Designing a nanobody against a bacterial pseudouridine synthase

The target is a bacterial protein annotated as a pseudouridine synthase, possibly a single domain of it.

Target sequence: MPHIRFRAVRPQDVAVLSEILTPKLAELTEAPVDYFTYEYIQTEFYKNGQIASGDPFIEVHWFDRGQECQDKVAKEITSRVKELIGDKDIVVYFFDLKKSAYYENGNHFG

Starting nanobody: QVQLVETGGGLVQPGGSLRLSCTASGFTISSYAMTWYRQAPGKQRELVAVITSNGGTANYTDSVRGRFTISRDNTKNMVYLQMNSLKPEDTAVYYCNVPSSDSWGQGTQVTVSS

Folding the sequences together gives this model.
Amino acid sequence: MPHIRFRAVRPQDVAVLSEILTPKLAELTEAPVDYFTYEYIQTEFYKNGQIASGDPFIEVHWFDRGQECQDKVAKEITSRVKELIGDKDIVVYFFDLKKSAYYENGNHFG
Amino acid sequence: QVQLVETGGGLVQPGGSLRLSCTASGFTISSYAMTWYRQAPGKQRELVAVITSNGGTANYTDSVRGRFTISRDNTKNMVYLQMNSLKPEDTAVYYCNVPSSDSWGQGTQVTVSS
């Protein structure tokens, strides 16, 4: 169920990350490997009226598992992305999904 | 017991080529991305190349892009690194690895020197 979205990361890098992240993230979150989804989000950045480069912004949409787990997941994502694309400022942000608002096939998790 | 054994290293002159092989045992590589890392004396281990489980996507650190090619043969349970246009800065011990594994083999030494 963790949904991981990548902005300012190339689609070919997202493809690789979907495989190298899942084993460790599944271990850290104690979730099945098939729960993880990875999205490439095409994004244009602008500065001073012009198209500009942007730094990787990675969103994790999940059910909260406490700060310790969150820290470990953020560090793992950051480490693997830096390995792949180089030393950039990497932002990882967590969206704590409300279980009663999350529906799968018409049924919520709350 | 998961084991990864690297072979194919050696001494080569600048501009030369080598082909590294990684033989996996104790598990089937077909479900996993596979990586090559290298470690030069006094430096941290660094990623060189990675390839997805089906071989459809590969990525490389900038210093080797265009010169090195990672490939895999899932039927033989093997991963390869073709290294062309070798430079002295490529001198290192090369390791293959599977993500989330903390186990490392002996590696294979590549030395690029005139």
């Amino acid at each position: 169920m963790p949904h991981i979205r990548f902005r300012a990361v190339r689609p070919q890098d997202v493809a690789v990350l979907s495989e190298i992240l899942t084993p460790k993230l599944a271990e850290l979150t104690e979730a099945p490997v098939d729960y993880f989804t990875y999205e490439y989000i095409q994004t244009e950045f602008y500065k001073n009226g012009q198209i500009a480069s942007g730094d990787p912004f990675i969103e994790v949409h999940w059910f909260d598992r406490g700060q310790e787990c969150q820290d470990k997941v953020a560090k793992e994502i950051t480490s693997r992305v830096k390995e792949l694309i180089g030393d950039k400022d990497i932002v990882v942000y967590f969206f704590d999904l409300k279980k009663s608002a999350y529906y799968e096939n018409g049924n919520h998790f709350g | 017991q998961v084991q990864l054994v690297e072979t194919g290293g050696g001494l080569v002159q600048p501009g030369g080529s080598l082909r590294l092989s990684c033989t996996a045992s104790g598990f089937t590589i077909s479900s996993y991305a596979m990586t090559w890392y290298r470690q030069a004396p006094g430096k941290q281990r660094e990623l060189v190349a990675v390839i997805t489980s089906n071989g459809g996507t590969a990525n490389y650190t900038d210093s080797v892009r265009g010169r090195f090619t990672i490939s895999r043969d899932n039927t033989k349970n093997m991963v390869y690194l073709q290294m062309n246009s070798l430079k002295p800065e490529d001198t290192a011990v090369y390791y293959c690895n599977v993500p989330s594994s903390d186990s490392w083999g002996q590696g294979t030494q590549v030395t690029v020197s005139s």

The site is mostly helical, comprising target Gln12, Asp13, Ala15, Val16, Glu19, Ile20, Pro23, Arg80, Glu83 and Leu84, plus Arg10 in a loop. Numbering is sequential along each chain and follows no antibody scheme. All structures and outcomes here come from computation rather than experiment. Each variant mutates the running best, initially the starting nanobody.

1. Problem: In the binder's CDR2, Val50 touches target Val16, and Thr52 touches target Val16 and Glu19. Do V50L and T52G undermine the predicted binding? Solution: Yes, they undermine it. The variant cannot be placed reliably on the target, so no contacts explain the loss.

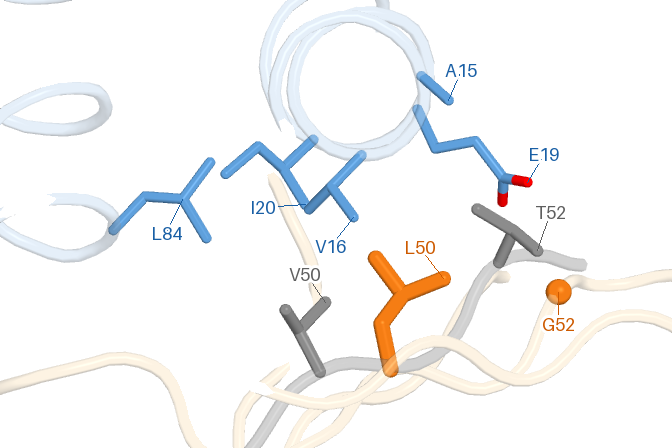
V50L and T52G near target Val16, Glu19 and Ile20, with old side chains gray, new ones orange and target residues blue. These views use one predicted model apiece and draw its polar contacts as dashes; the description keeps to bonds found in a majority of the models.

2. Problem: The backbone of binder Ala33, in CDR1, hydrogen-bonds to target Glu19, while Val50 meets target Val16. Is A33L with V50P enhancing, neutral or detrimental for predicted affinity? Solution: Strongly detrimental. No dependable binding mode emerges. Proline may distort the strand or leucine may crowd the interface, but their effects cannot be separated.

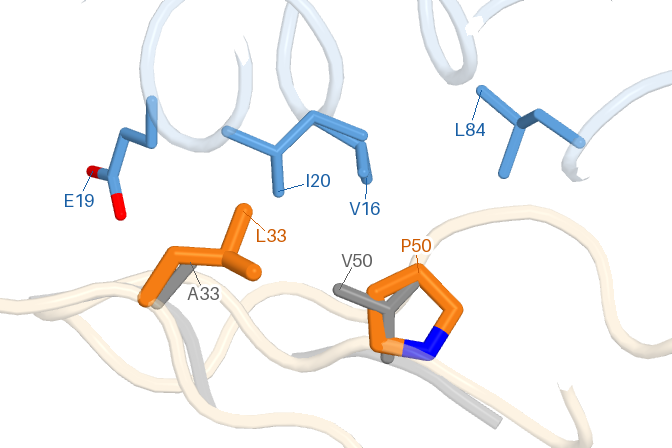
A33L and V50P, overlaid on the earlier design's pose, near target Val16 and Glu19.

3. Problem: In CDR2, Ala58 has no steady partner, while Asn59 hydrogen-bonds to target Asp13 and touches target Leu84. Is the variant with A58T and N59I predicted to bind more tightly or more loosely? Solution: More tightly, and both mutations carry forward. Ile59 lies against target Gln12, Asp13, Val16 and Leu84, while Thr58 makes no lasting contact. Added nonpolar packing is a plausible reason, though neither mutation is tested alone.

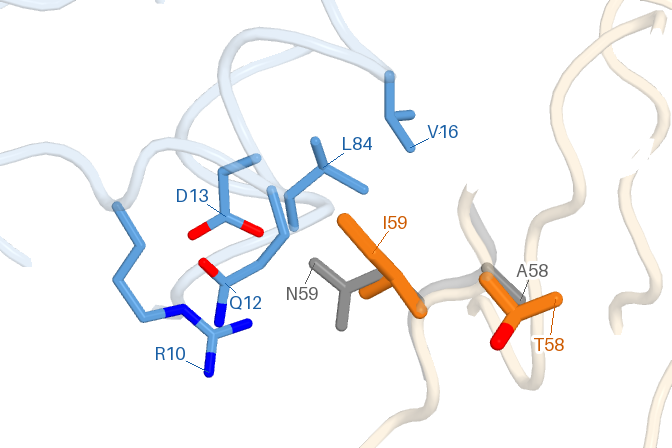
N59I and A58T with target Gln12, Asp13, Val16 and Leu84.

4. Problem: T52S trims a side chain touching target Val16 and Glu19, and I59N replaces the isoleucine against target Gln12, Asp13, Val16 and Leu84. Does the pair undermine the running best? Solution: Yes, predicted binding falls sharply. With no trustworthy structure, the loss of nonpolar surface is only a possible cause.

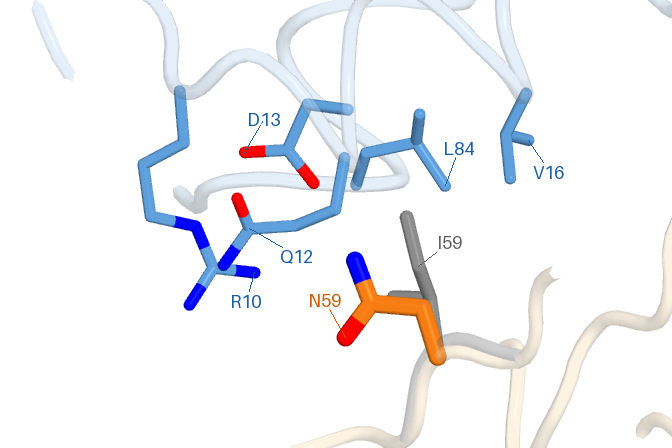
I59N, overlaid on the earlier design's pose, near target Asp13, Val16 and Leu84.

5. Problem: Thr57 in CDR2 rests on target Gln12, Ala15 and Val16, while Ser100 in CDR3 grazes target Pro23 and Arg80. How would you classify the effect of T57V with S100W on modelled affinity? Solution: Enhancing, and both join the running best. Val57 keeps the same partners, and Trp100 settles against target Pro23. Aromatic rings pair well with proline, and valine avoids burying a hydroxyl, so either could contribute.

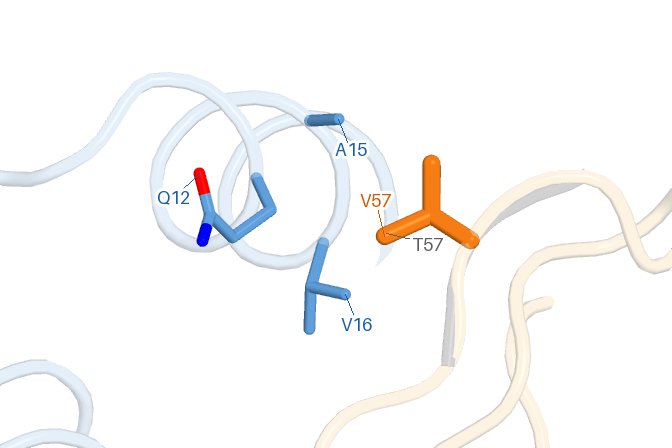
T57V with target Gln12, Ala15 and Val16.

6. Problem: Binder Thr52 still touches target Val16 and Glu19. Does T52S alone give a tighter or a looser predicted binder? Solution: Much looser. Ser52 only brushes target Glu19 and loses the valine contact, suggesting that threonine's methyl group supplies important packing.

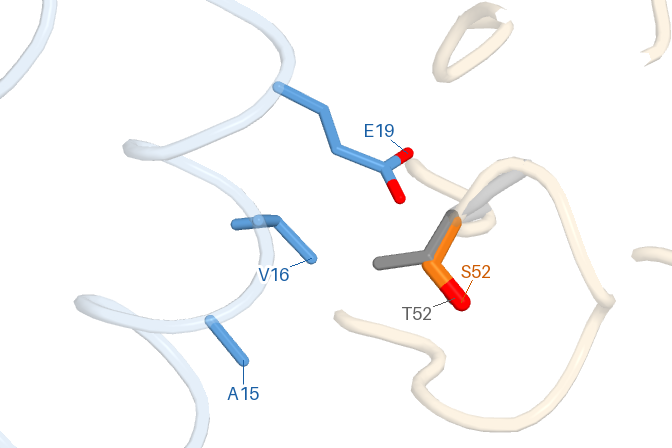
T52S with target Ala15, Val16 and Glu19.

7. Problem: Pro99 in CDR3 contacts target Ile20, and its backbone hydrogen-bonds to target Arg80. Does P99I undermine the modelled binding? Solution: Yes. Ile99 touches both partners, but the hydrogen bond disappears and binder Val57 leaves target Val16. Proline's rigid ring may hold the loop in a useful shape.

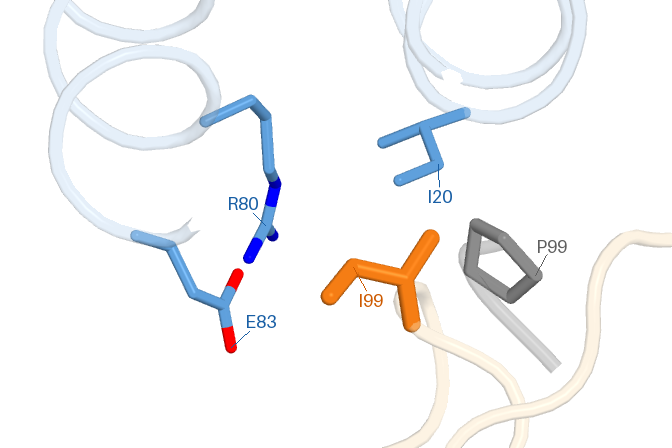
P99I with target Ile20, Arg80 and Glu83.

8. Problem: The backbone of binder Ala33 bonds to target Glu19, and Ile59 now touches target Gln12, Asp13 and Val16. Is A33E with I59L enhancing, neutral or detrimental? Solution: Highly detrimental to predicted affinity, with no convincing placement. The new glutamate could repel target Glu19, although leucine's different branching may also matter.

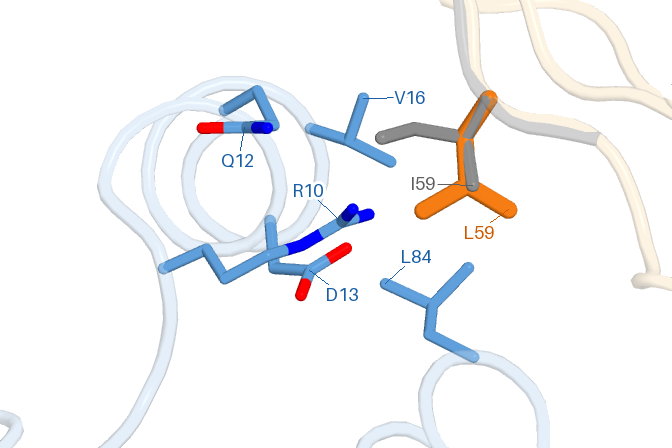
I59L, overlaid on the earlier design's pose, near target Gln12, Asp13 and Val16.

9. Problem: V50G removes a side chain that meets target Val16. Should we expect tighter or looser binding? Solution: Looser, by prediction. Gly50 has no stable contact, and binder Val57 loses target Val16, although framework Leu47 gains target Leu84. Removing valine probably leaves a hydrophobic gap.

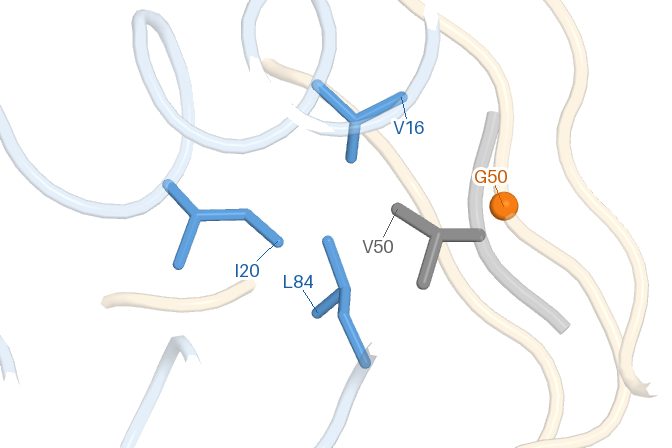
V50G with target Val16, Ile20 and Leu84.

10. Problem: Binder Val50 touches target Val16, and Val57 covers target Gln12, Ala15 and Val16. Do V50I and V57N undermine this arrangement? Solution: Yes, computed binding weakens. Ile50 reaches target Val16, Ile20 and Leu84, but Asn57 retains only target Ala15. Crowding at position 50 or lost packing at 57 could be responsible.

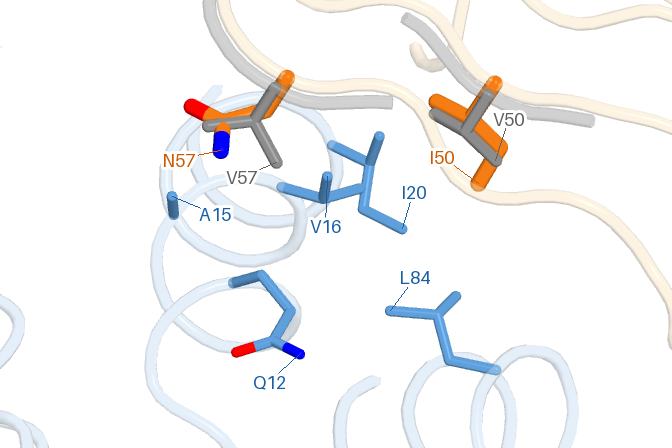
V50I and V57N with target Ala15, Val16, Ile20 and Leu84.

11. Problem: Binder Thr52 meets target Val16 and Glu19, and Pro99 meets target Ile20 and Arg80. How does T52S with P99Q rate for predicted affinity? Solution: Detrimental. Ser52 hardly reaches target Glu19, while Gln99 keeps proline's partners and hydrogen-bonds to target Arg80 and Glu83. The loss is smaller than with T52S alone, so these bonds may partly compensate.

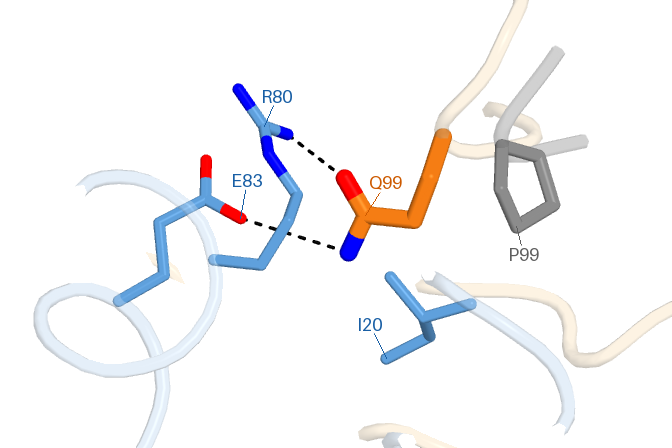
P99Q with target Ile20, Arg80 and Glu83.

12. Problem: V50F puts an aromatic ring where valine touches target Val16. Is the modelled binding tighter or looser? Solution: Far looser. Phe50 contacts target Val16, Ile20 and Leu84, but the nanobody sits differently. The ring is probably too large for the original fit.

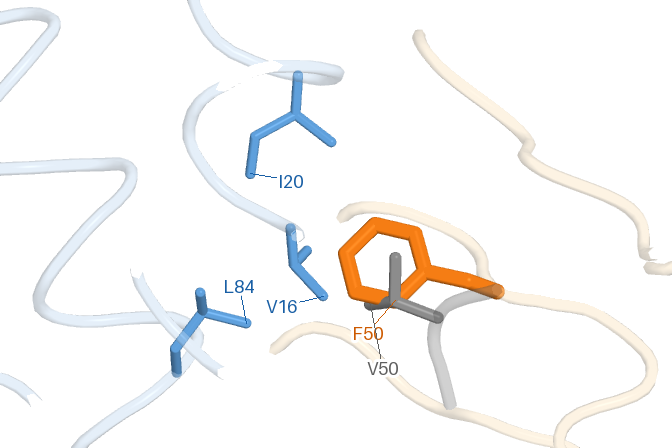
V50F with target Val16, Ile20 and Leu84.

13. Problem: P99F replaces the proline that touches target Ile20 and bonds to target Arg80. Does it undermine the running best? Solution: Yes, predicted affinity drops. Phe99 keeps the backbone bond and touches target Ile20, Arg80 and Glu83. However, binder Tyr37 stops packing against target Glu83 and Val57 loses target Val16, suggesting that the local gain disturbs the wider fit.

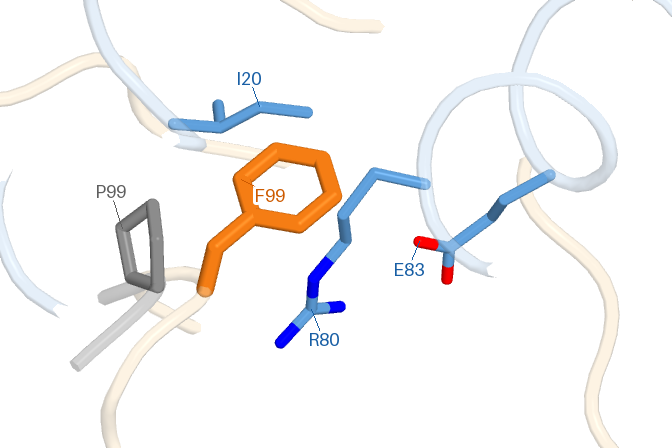
P99F with target Ile20, Arg80 and Glu83.

14. Problem: T52Y enlarges the residue against target Val16 and Glu19, and P99F the one against target Ile20 and Arg80. Is the computed effect enhancing, neutral or detrimental? Solution: Severely detrimental, with no reliable complex. P99F alone costs less, so tyrosine probably fits poorly at position 52.

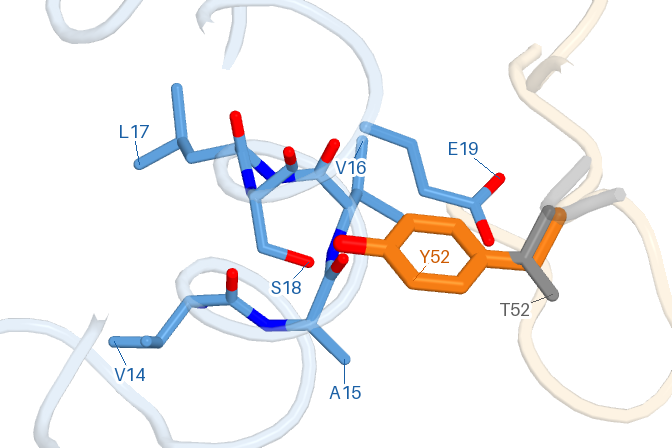
T52Y, overlaid on the earlier design's pose, near target Ala15, Val16 and Glu19.

15. Problem: Ser53 in CDR2 hydrogen-bonds to target Glu19 through both backbone and side chain. Is the S53G variant a tighter or a looser binder? Solution: Much looser in the prediction, and its placement is uncertain. Glycine lacks the hydroxyl and adds flexibility, which may release an anchor on the carboxylate.

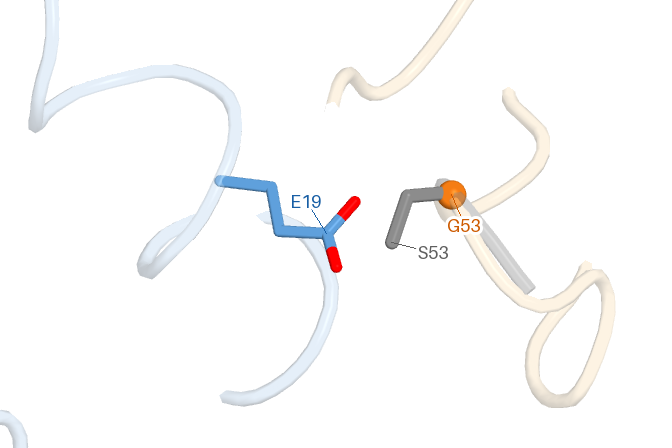
S53G, overlaid on the earlier design's pose, beside target Glu19.

16. Problem: S53F replaces the same serine bonded to target Glu19. Does it undermine predicted binding? Solution: Yes, greatly. Phe53 keeps the backbone bond, and both it and binder Ala33 press against target Glu19, but the side-chain bond is gone. Packing apparently cannot replace the hydroxyl.

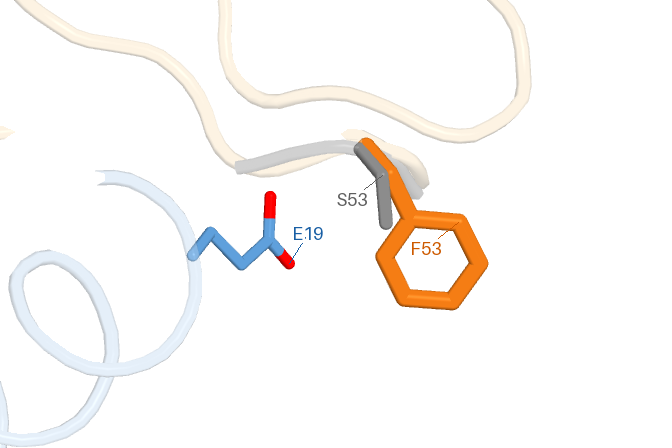
S53F beside target Glu19.

17. Problem: Binder Thr52 lies against target Val16 and Glu19, and Pro99 engages target Ile20 and Arg80. How would you classify T52V with P99L? Solution: Detrimental to modelled affinity. Both new residues keep those partners and the backbone bond survives, but binder Val57 loses target Val16. The missing threonine hydroxyl or proline ring could each explain the decline.

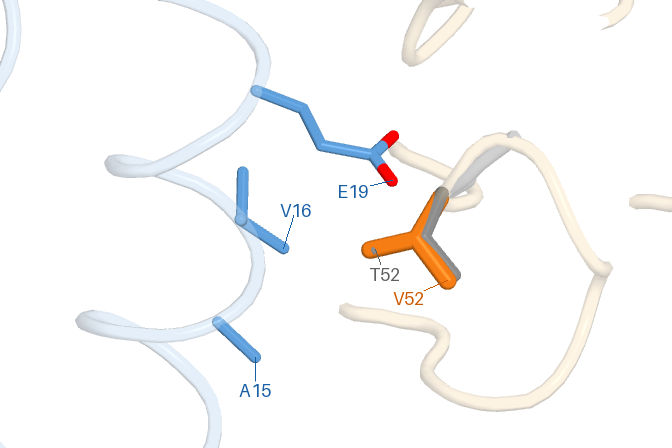
T52V with target Ala15, Val16 and Glu19.

18. Problem: Binder Ile59 touches target Gln12, Asp13 and Val16, and Pro99 engages target Ile20 and Arg80. Do I59T and P99I tighten or loosen predicted binding? Solution: They loosen it greatly. Thr59 hydrogen-bonds to target Arg10 and Asp13 and touches target Val16, while Ile99 keeps proline's partners without the backbone bond. Binder Tyr37, Val57 and Trp100 all lose packing. P99I alone is milder, so a polar residue at 59 likely adds to the cost.

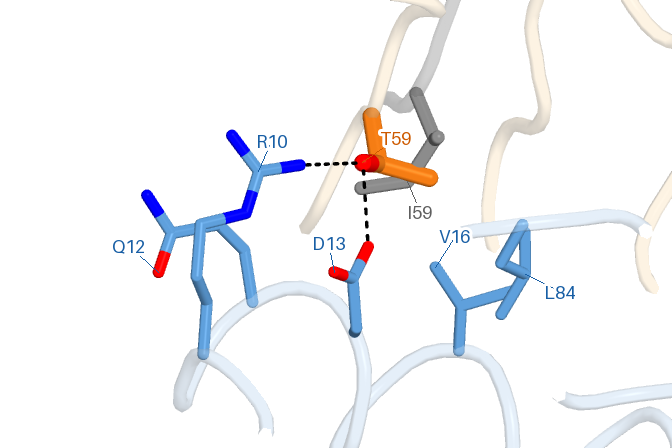
I59T with target Arg10, Asp13 and Val16.

19. Problem: I59V shortens the side chain against target Gln12, Asp13 and Val16. Does it undermine the running best? Solution: No, it builds on it, improving predicted binding, and the mutation is kept. Val59 touches target Gln12 and Val16 but no longer Asp13. Binder Leu47 gains target Leu84, while Val57 loses target Val16. Valine may preserve useful packing without pressing a nonpolar group against a charge.

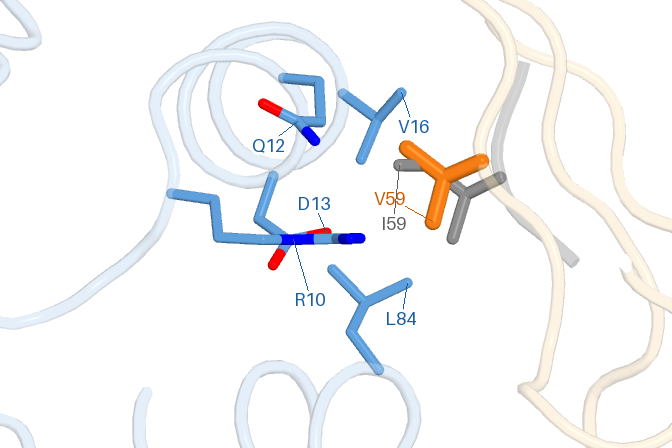
I59V with target Gln12, Asp13, Val16 and Leu84.

The best design overall is variant 19, which carries T57V, A58T, N59V and S100W. It has a confidently modelled interface and is predicted to bind far better than the start.

Final sequence: QVQLVETGGGLVQPGGSLRLSCTASGFTISSYAMTWYRQAPGKQRELVAVITSNGGVTVYTDSVRGRFTISRDNTKNMVYLQMNSLKPEDTAVYYCNVPWSDSWGQGTQVTVSS

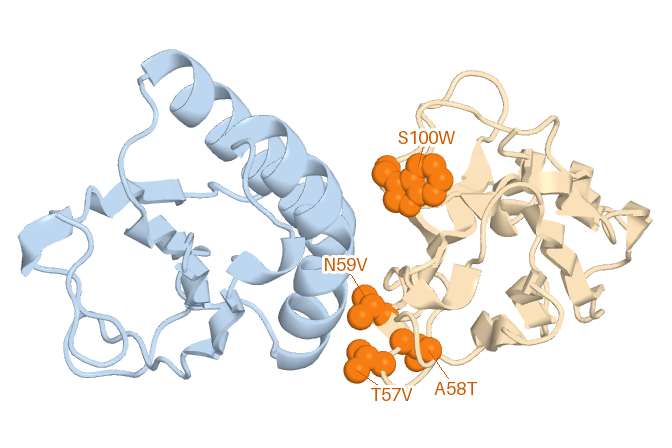
The final complex, with the target pale blue, the binder pale orange and side chains that differ from the start as orange spheres.

What does this target want from a binder? Around target Gln12, Ala15 and Val16, the predictions favor compact, beta-branched side chains: valine at binder positions 50, 57 and 59, and threonine at 52. At target Glu19, they favor hydrogen bonds from binder Ser53, alongside one from the Ala33 backbone.

In CDR3, they favor Pro99 against target Ile20 and Arg80. Binder Trp100 covers target Pro23, though its benefit is never isolated. Framework Tyr37 bonds to target Arg80 and Glu83, and framework Leu47 touches target Glu83 and Leu84, but neither is varied.

The predictions argue against shrinking or enlarging binder residues 50 and 52, removing the hydroxyl at 53, making 59 polar or replacing Pro99. They favor a snug fit across the whole site over extra contacts at any single position.